# Designing a nanobody against a Tox-PL-2 domain

The target is a Tox-PL-2 domain-containing protein from *Scytonema hofmannii*.

Target sequence: MSDIVNSFKPNNNLKCVECAQKIEDYLKEKNIRGERVELNTPRLTPYDDNIYDDSLPQGSDAISENGHHRGIEITVNGERKVFDNHHPDGVPTEQWKNNLVFDSKIRLGAIFIEERYRF

Starting nanobody, numbered sequentially along the chain: QVQLQESGGGLEQAGDSLRLSCAASGLTISDYRMGWFRQAPGKEREFVAYILRTGALTYYTNSVKGRFTISRDNAKNTVYLQMNSLKPEDTAVYYCARVDDKNGAISVSTADYWGQGTQVTVSS

Backbone model:
Amino acid sequence: MSDIVNSFKPNNNLKCVECAQKIEDYLKEKNIRGERVELNTPRLTPYDDNIYDDSLPQGSDAISENGHHRGIEITVNGERKVFDNHHPDGVPTEQWKNNLVFDSKIRLGAIFIEERYRF
Amino acid sequence: QVQLQESGGGLEQAGDSLRLSCAASGLTISDYRMGWFRQAPGKEREFVAYILRTGALTYYTNSVKGRFTISRDNAKNTVYLQMNSLKPEDTAVYYCARVDDKNGAISVSTADYWGQGTQVTVSS
């Protein structure tokens, strides 16, 4: 898992789709059940195309510029965790979502449009 | 014991600049989103400015955009509010607060710990 994510780390803010696909393909090969979690902003403002991950180091740029982000959720030691291109060791799912921010979430209390695809 | 201590308030003339500081103790501000709020005489406390943990986003109420700047210095465990082009309408007690905005838009209700406040008075 972390080896796949680590291959995307340098300069990889916009590669969430490719990383998620490789993680999913690896897990399918190992017969491990999980879900691909896809998040889209509701695009209520022009600034909603930018998604920020507030768990990253100070000064980090947006992780998405098209209002879309995704990760792979699996259960690890009884805890649901999401792996994405910035989190090779996974993040508890609710912490992952809480760390992700966009303009209308902060200004208006909007929420991501969430879609899940089991595998 | 958690404490947020604002300082830097005072009496200013319209057009002046002033910098507020909010020093935290018992609380590591690098773990939290932070905000400034204010309460004018006879009015309800209102949102002024907000900053993410990372500093990647800042937000301002419309009446202060372009004049006020929130910043943070996590090494000094301090949040700042730079106030330029002050107006009499900016007269208020200014509060620093820790923000927990998991459950809604930024508002007074998202502040879960408050400083004591510092008075800013702007004469015309």

All structures and binding effects here are computed rather than measured.

## What does Ile106Val do?

Predicted affinity is about the same. In the binder's CDR3, valine keeps isoleucine's backbone hydrogen bond and packing with the target's own Ile106, though binder Tyr59 loses touch with target Asp103. A slightly smaller branched side chain seems sufficient. The starting design remains the baseline.

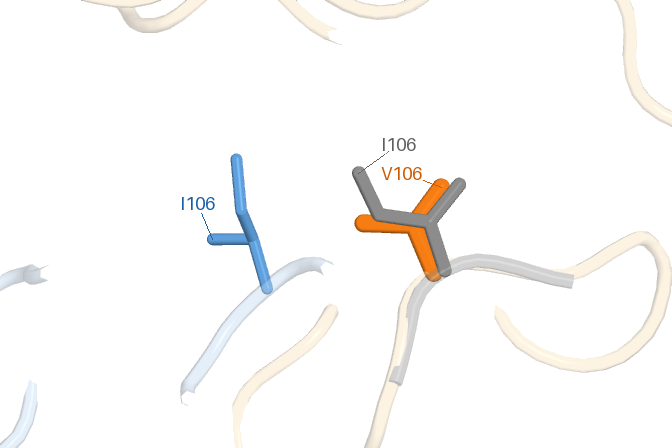
Ile106Val beside target Ile106, with the old side chain gray, the new one orange and the target blue. Each close-up shows one of several predicted models, with close polar atoms joined by dashes; only those that persist from model to model count as bonds in the text.

## How does Arg53Ser + Thr54Asp fare?

This mutant is far less likely to bind, by the model, and has no reliable pose. Both original CDR2 residues hydrogen-bond to target Asp54. The new aspartate may repel that acidic residue, but its effect cannot be separated from the loss of arginine.

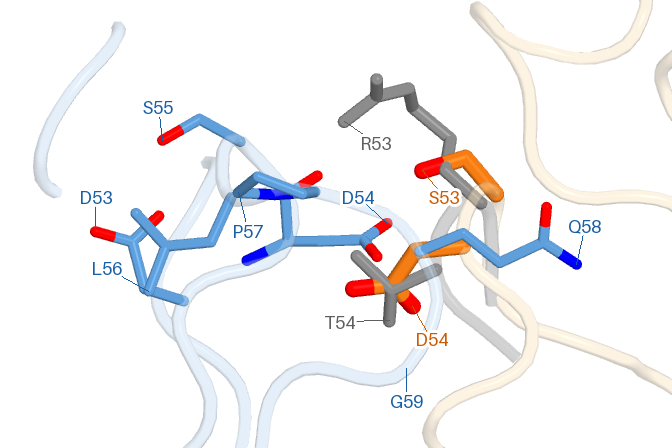
Arg53Ser + Thr54Asp laid onto the baseline's pose, near target Asp53 through Gly59.

## What happens with Tyr50Arg?

The substitution is predicted to diminish binding sharply, leaving the complex uncertain. Binder Tyr50, in CDR2, rests against target Ile106. A flexible, charged arginine is probably a poor replacement for a ring on this hydrophobic surface.

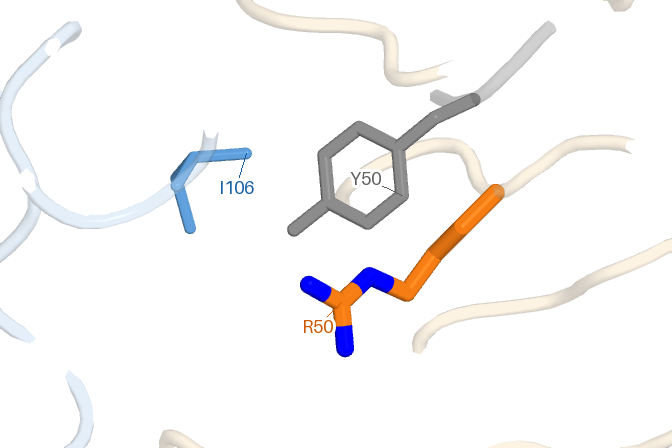
Tyr50Arg next to target Ile106.

## Does Leu57Ile + Ile106Arg change the picture?

The pair badly underperforms in silico, with no convincing placement on the target. In the baseline, CDR2's Leu57 lies against target Tyr52, and CDR3's Ile106 against target Ile106. Adding charge to the latter contact is a plausible cause, though altered branching at binder position 57 could also matter.

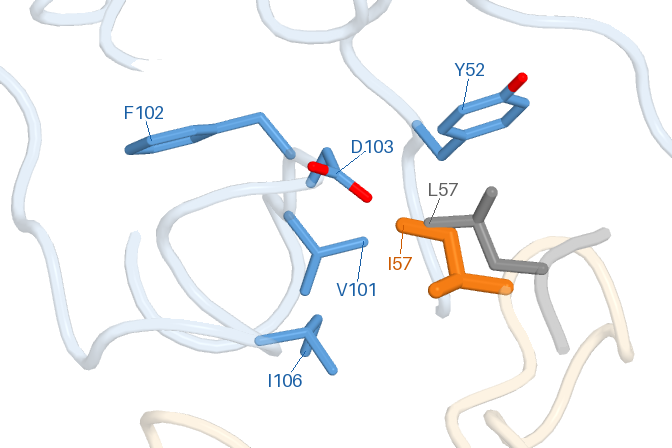
Leu57Ile near target Tyr52, Asp103 and Ile106.

## Where does Arg53Tyr lead?

It leads to much lower predicted affinity and an unresolved binding mode. Binder Arg53 packs against target Asp54 and hydrogen-bonds to its backbone. Tyrosine is stiffer and uncharged, so it likely suits this acidic loop less well.

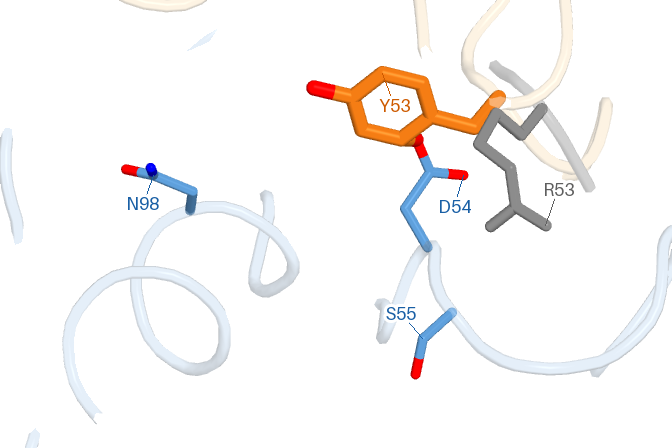
Arg53Tyr with target Asp54, Ser55 and Asn98.

## What about Leu52Tyr + Ile106Val?

Expect a far weaker binder, one the model cannot place with confidence. Since Ile106Val alone changed little, suspicion falls on Leu52Tyr. The CDR2 leucine fits against target Asp54 and Val101, where a larger ring may not have room.

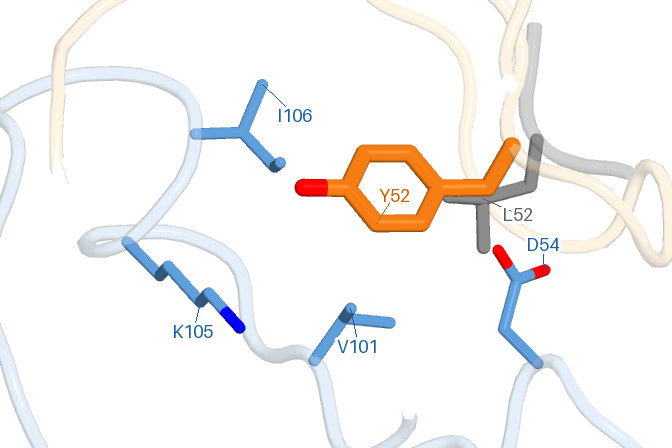
Leu52Tyr among target Asp54, Val101, Lys105 and Ile106.

## What is the effect of Arg33Thr?

Predicted binding falls steeply, and no dependable pose emerges. From CDR1, Arg33 forms a salt bridge with target Asp54 and a hydrogen bond to the backbone of target Asn98. Threonine has neither the charge nor, presumably, the reach to link them.

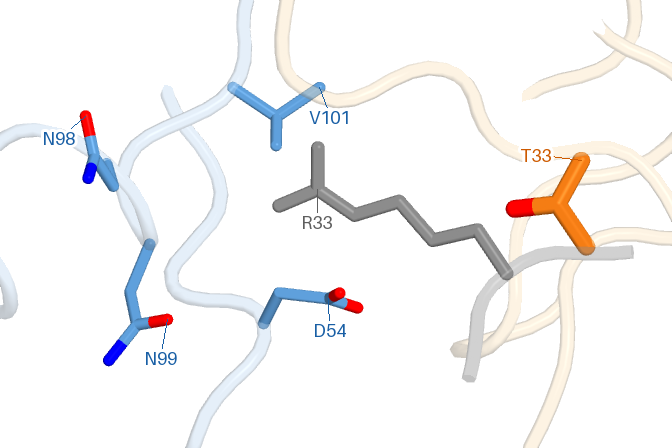
Arg33Thr near target Asp54, Asn98, Asn99 and Val101.

## How does Thr54Asn compare?

This mutant outperforms the baseline in silico and replaces it. Threonine's side chain hydrogen-bonded to target Asp54, and its backbone to target Gly59. Asparagine gives up those bonds but reaches the backbone of target Asp53 and Leu56, while still packing against Asp54. Its amide appears well matched to the loop's exposed peptide groups.

Next door, binder Arg53 gains a salt bridge with target Asp54 and a hydrogen bond to target Asn99.

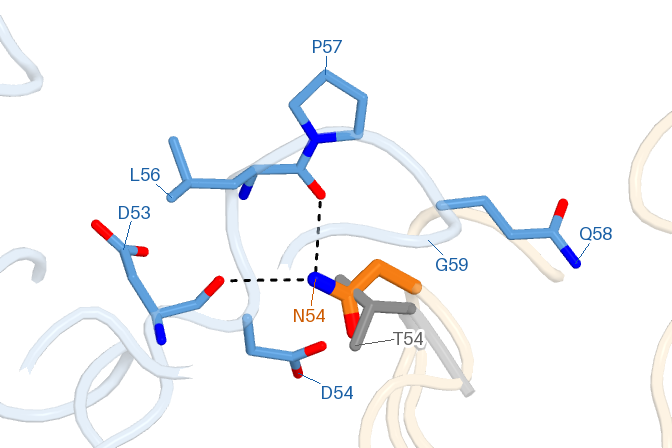
Thr54Asn beside target Asp53, Asp54, Leu56 and Gly59.

## What does Asp101Leu do?

It is predicted to boost binding, and joins Thr54Asn in the baseline. The contacts do not clearly say why: old and new CDR3 residues both only graze target Ile106. Removing a charge beside that hydrophobic side chain may help.

Elsewhere, binder Arg33 adds a hydrogen bond to target Asn98, but binder Asn54 loses its backbone bond to target Asp54, and binder Lys65 nears the like-charged target Arg107.

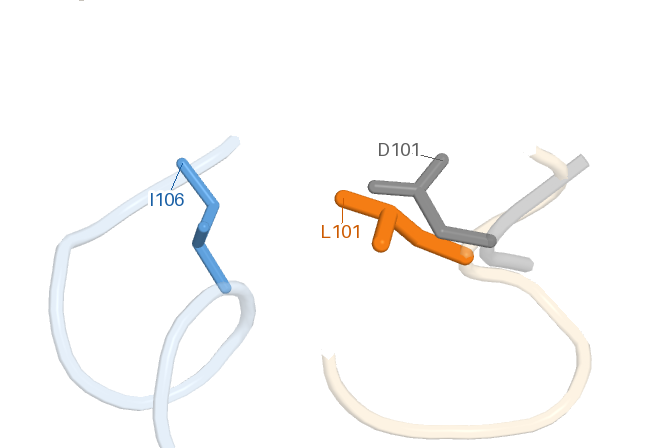
Asp101Leu next to target Ile106.

## How does Ile106Val behave on this baseline?

Again, the model sees little difference. Valine preserves the backbone bond and packing with target Ile106, while binder Arg33 and Lys102 each give up some contact with target Asn98. The baseline keeps isoleucine.

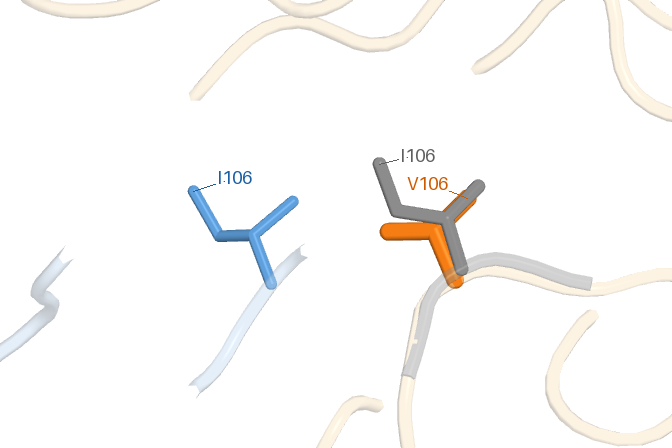
Ile106Val alongside target Ile106.

## What happens with Asn54Leu?

The mutant is expected to be a much weaker binder. Leucine is similar in size to asparagine, but its side chain cannot hydrogen-bond. It loses the bond to target Leu56's backbone and the packing on target Asp54, merely leaning on target Ser55 and Leu56. Binder Leu52 and Ala56 also lose packing, suggesting that CDR2 sits less snugly.

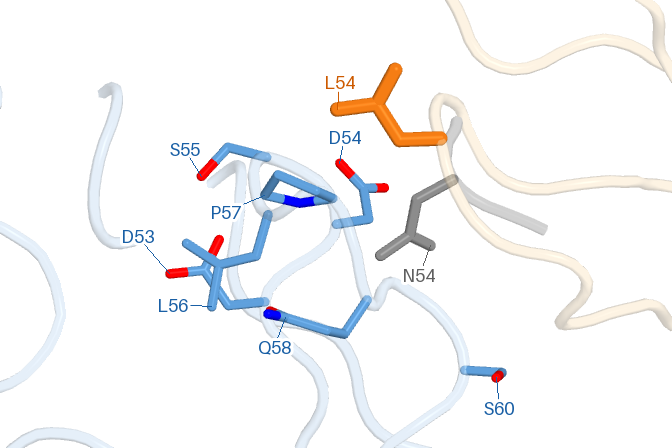
Asn54Leu near target Asp54, Ser55 and Leu56.

## Does Tyr59Ile make a difference?

Hardly any in predicted affinity, so the baseline stands. In CDR2, isoleucine loses tyrosine's hydrogen bond to target Asp103 but still packs against target Asp103, Ile106 and Arg107. New backbone-mediated bonds from binder Asn54 and Tyr60 may offset that loss and reduced contact with target Asn98. Packing seems to matter more here than the hydroxyl.

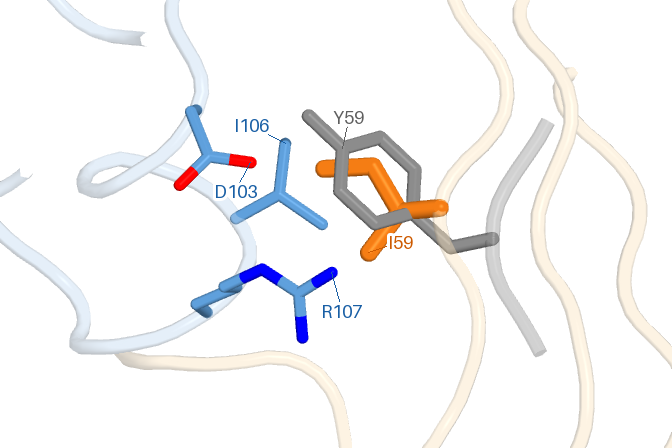
Tyr59Ile with target Asp103, Ile106 and Arg107.

## How does Arg53Ser + Tyr59Phe fare?

By the model, it is much less likely to bind. Binder Ser53 still hydrogen-bonds to target Asp54 but loses the salt bridge and the bond to target Asn99. Binder Phe59 keeps its packing on target Ile106 and Arg107 while letting go of Asp103. Because Tyr59Ile dispensed with the hydroxyl, losing arginine is the likelier cause, though neither substitution is tested alone.

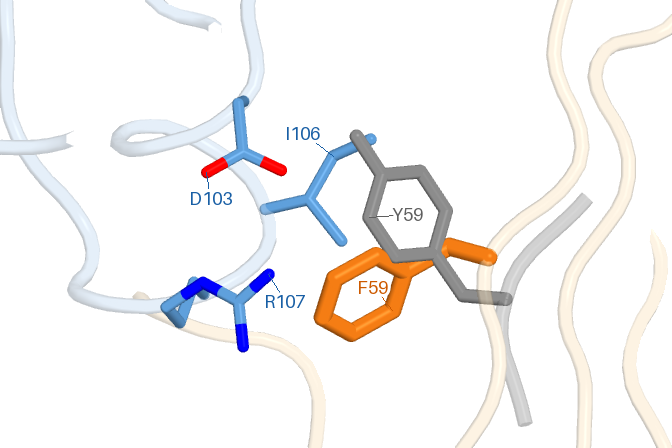
Tyr59Phe facing target Asp103, Ile106 and Arg107.

## What about Asn54Ser?

Predicted affinity is far lower. Serine makes a backbone hydrogen bond with target Gly59, as threonine did, but lacks asparagine's contacts with target Asp54 and Leu56. Binder Arg53 also loses its salt bridge. Polarity alone seems insufficient without the amide's reach.

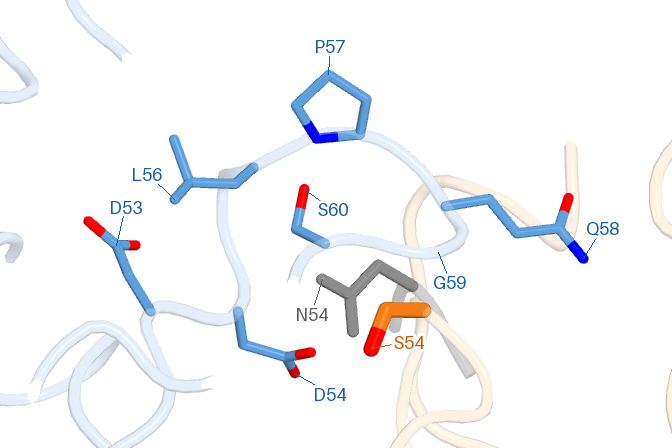
Asn54Ser near target Asp54, Leu56 and Gly59.

## Where does Arg53Asn + Leu57Met lead?

These CDR2 substitutions underperform heavily in silico, yielding no trustworthy complex. Asparagine cannot reproduce arginine's salt bridge with target Asp54, and methionine puts a more flexible chain where leucine met target Tyr52. The result fits the other replacements of binder Arg53, but methionine may share responsibility.

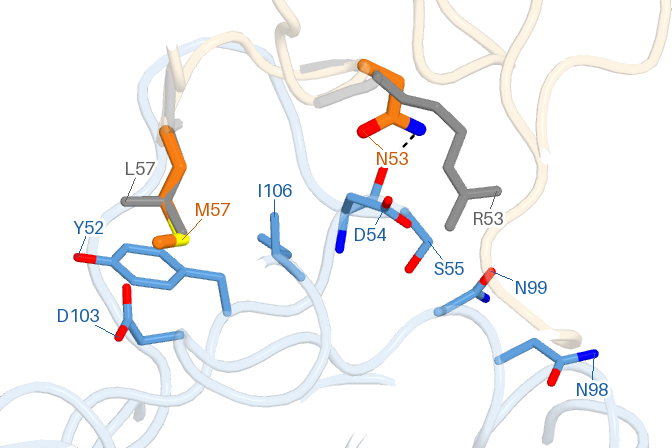
Arg53Asn + Leu57Met near target Tyr52, Asp54 and Asn99.

## What is the effect of Arg33Tyr?

The model predicts greatly diminished binding and settles on no clear pose. Tyrosine is larger than the threonine tried earlier, yet also uncharged. Together, these mutants suggest that linking target Asp54 and Asn98 takes arginine's charge and hydrogen-bond donors, even with target Lys105's positive charge nearby.

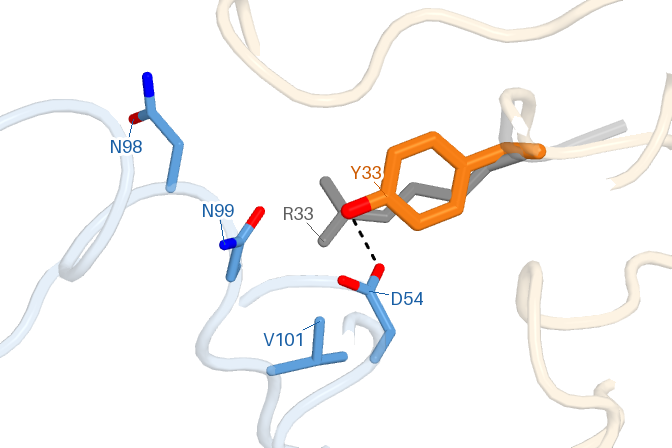
Arg33Tyr among target Asp54, Asn98, Asn99 and Val101.

## How does Tyr50Phe + Ala105Pro compare?

This mutant is expected to be a stronger binder and becomes the baseline. Binder Phe50 keeps a ring against target Ile106, without the hydroxyl. In CDR3, alanine touched only target Leu108, whereas proline also meets Arg107 and Gly109 and may stiffen the binder's loop. Either substitution, or both, could account for the gain.

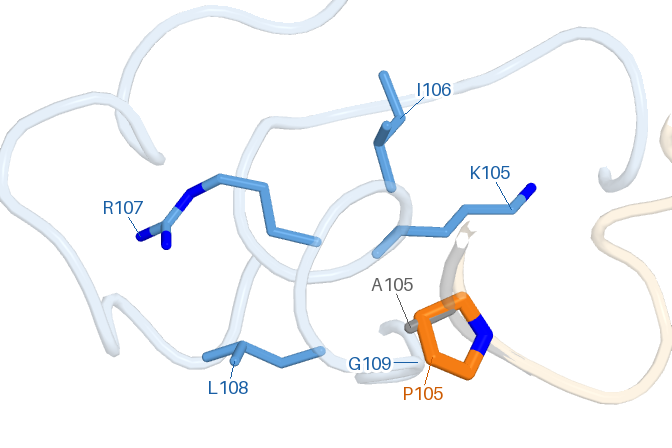
Ala105Pro against target Arg107, Leu108 and Gly109.

## What does this target want from a binder?

The best design carries Tyr50Phe + Thr54Asn + Asp101Leu + Ala105Pro. Its modelled interface is confident, and it far outperforms the starting nanobody in silico.

Final sequence: QVQLQESGGGLEQAGDSLRLSCAASGLTISDYRMGWFRQAPGKEREFVAFILRNGALTYYTNSVKGRFTISRDNAKNTVYLQMNSLKPEDTAVYYCARVDLKNGPISVSTADYWGQGTQVTVSS

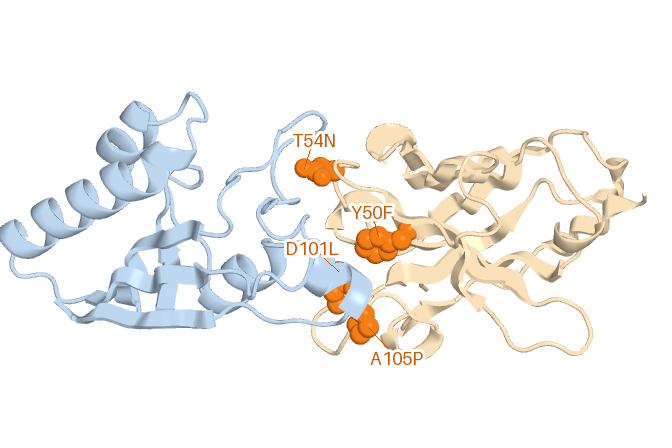
The final complex, with the target pale blue, the binder pale orange and the substituted side chains as orange spheres.

Around the target's Asp54 loop, the predictions favor positive charge and well-placed hydrogen bonds. Binder Arg33 and Arg53 both pair with Asp54 and reach target Asn98 and Asn99, respectively. Asparagine is preferred at binder position 54, where it bonds to the loop's backbone, and leucines at 52 and 57 pack against target Val101 and Tyr52.

Around the target's helical Ile106, they favor hydrophobic packing: an aromatic ring at binder position 50, tyrosine or isoleucine at 59, leucine at 101, and isoleucine or valine at 106, whose backbone also bonds to the target. Proline at 105 extends this patch, although its benefit is seen only together with Phe50.

The predictions argue against replacing Arg33 or Arg53, or putting leucine, serine or arginine where they fared poorly: the first two at binder position 54, the last at 50. Paired substitutions also cast doubt on tyrosine at 52, aspartate at 54 and arginine at 106.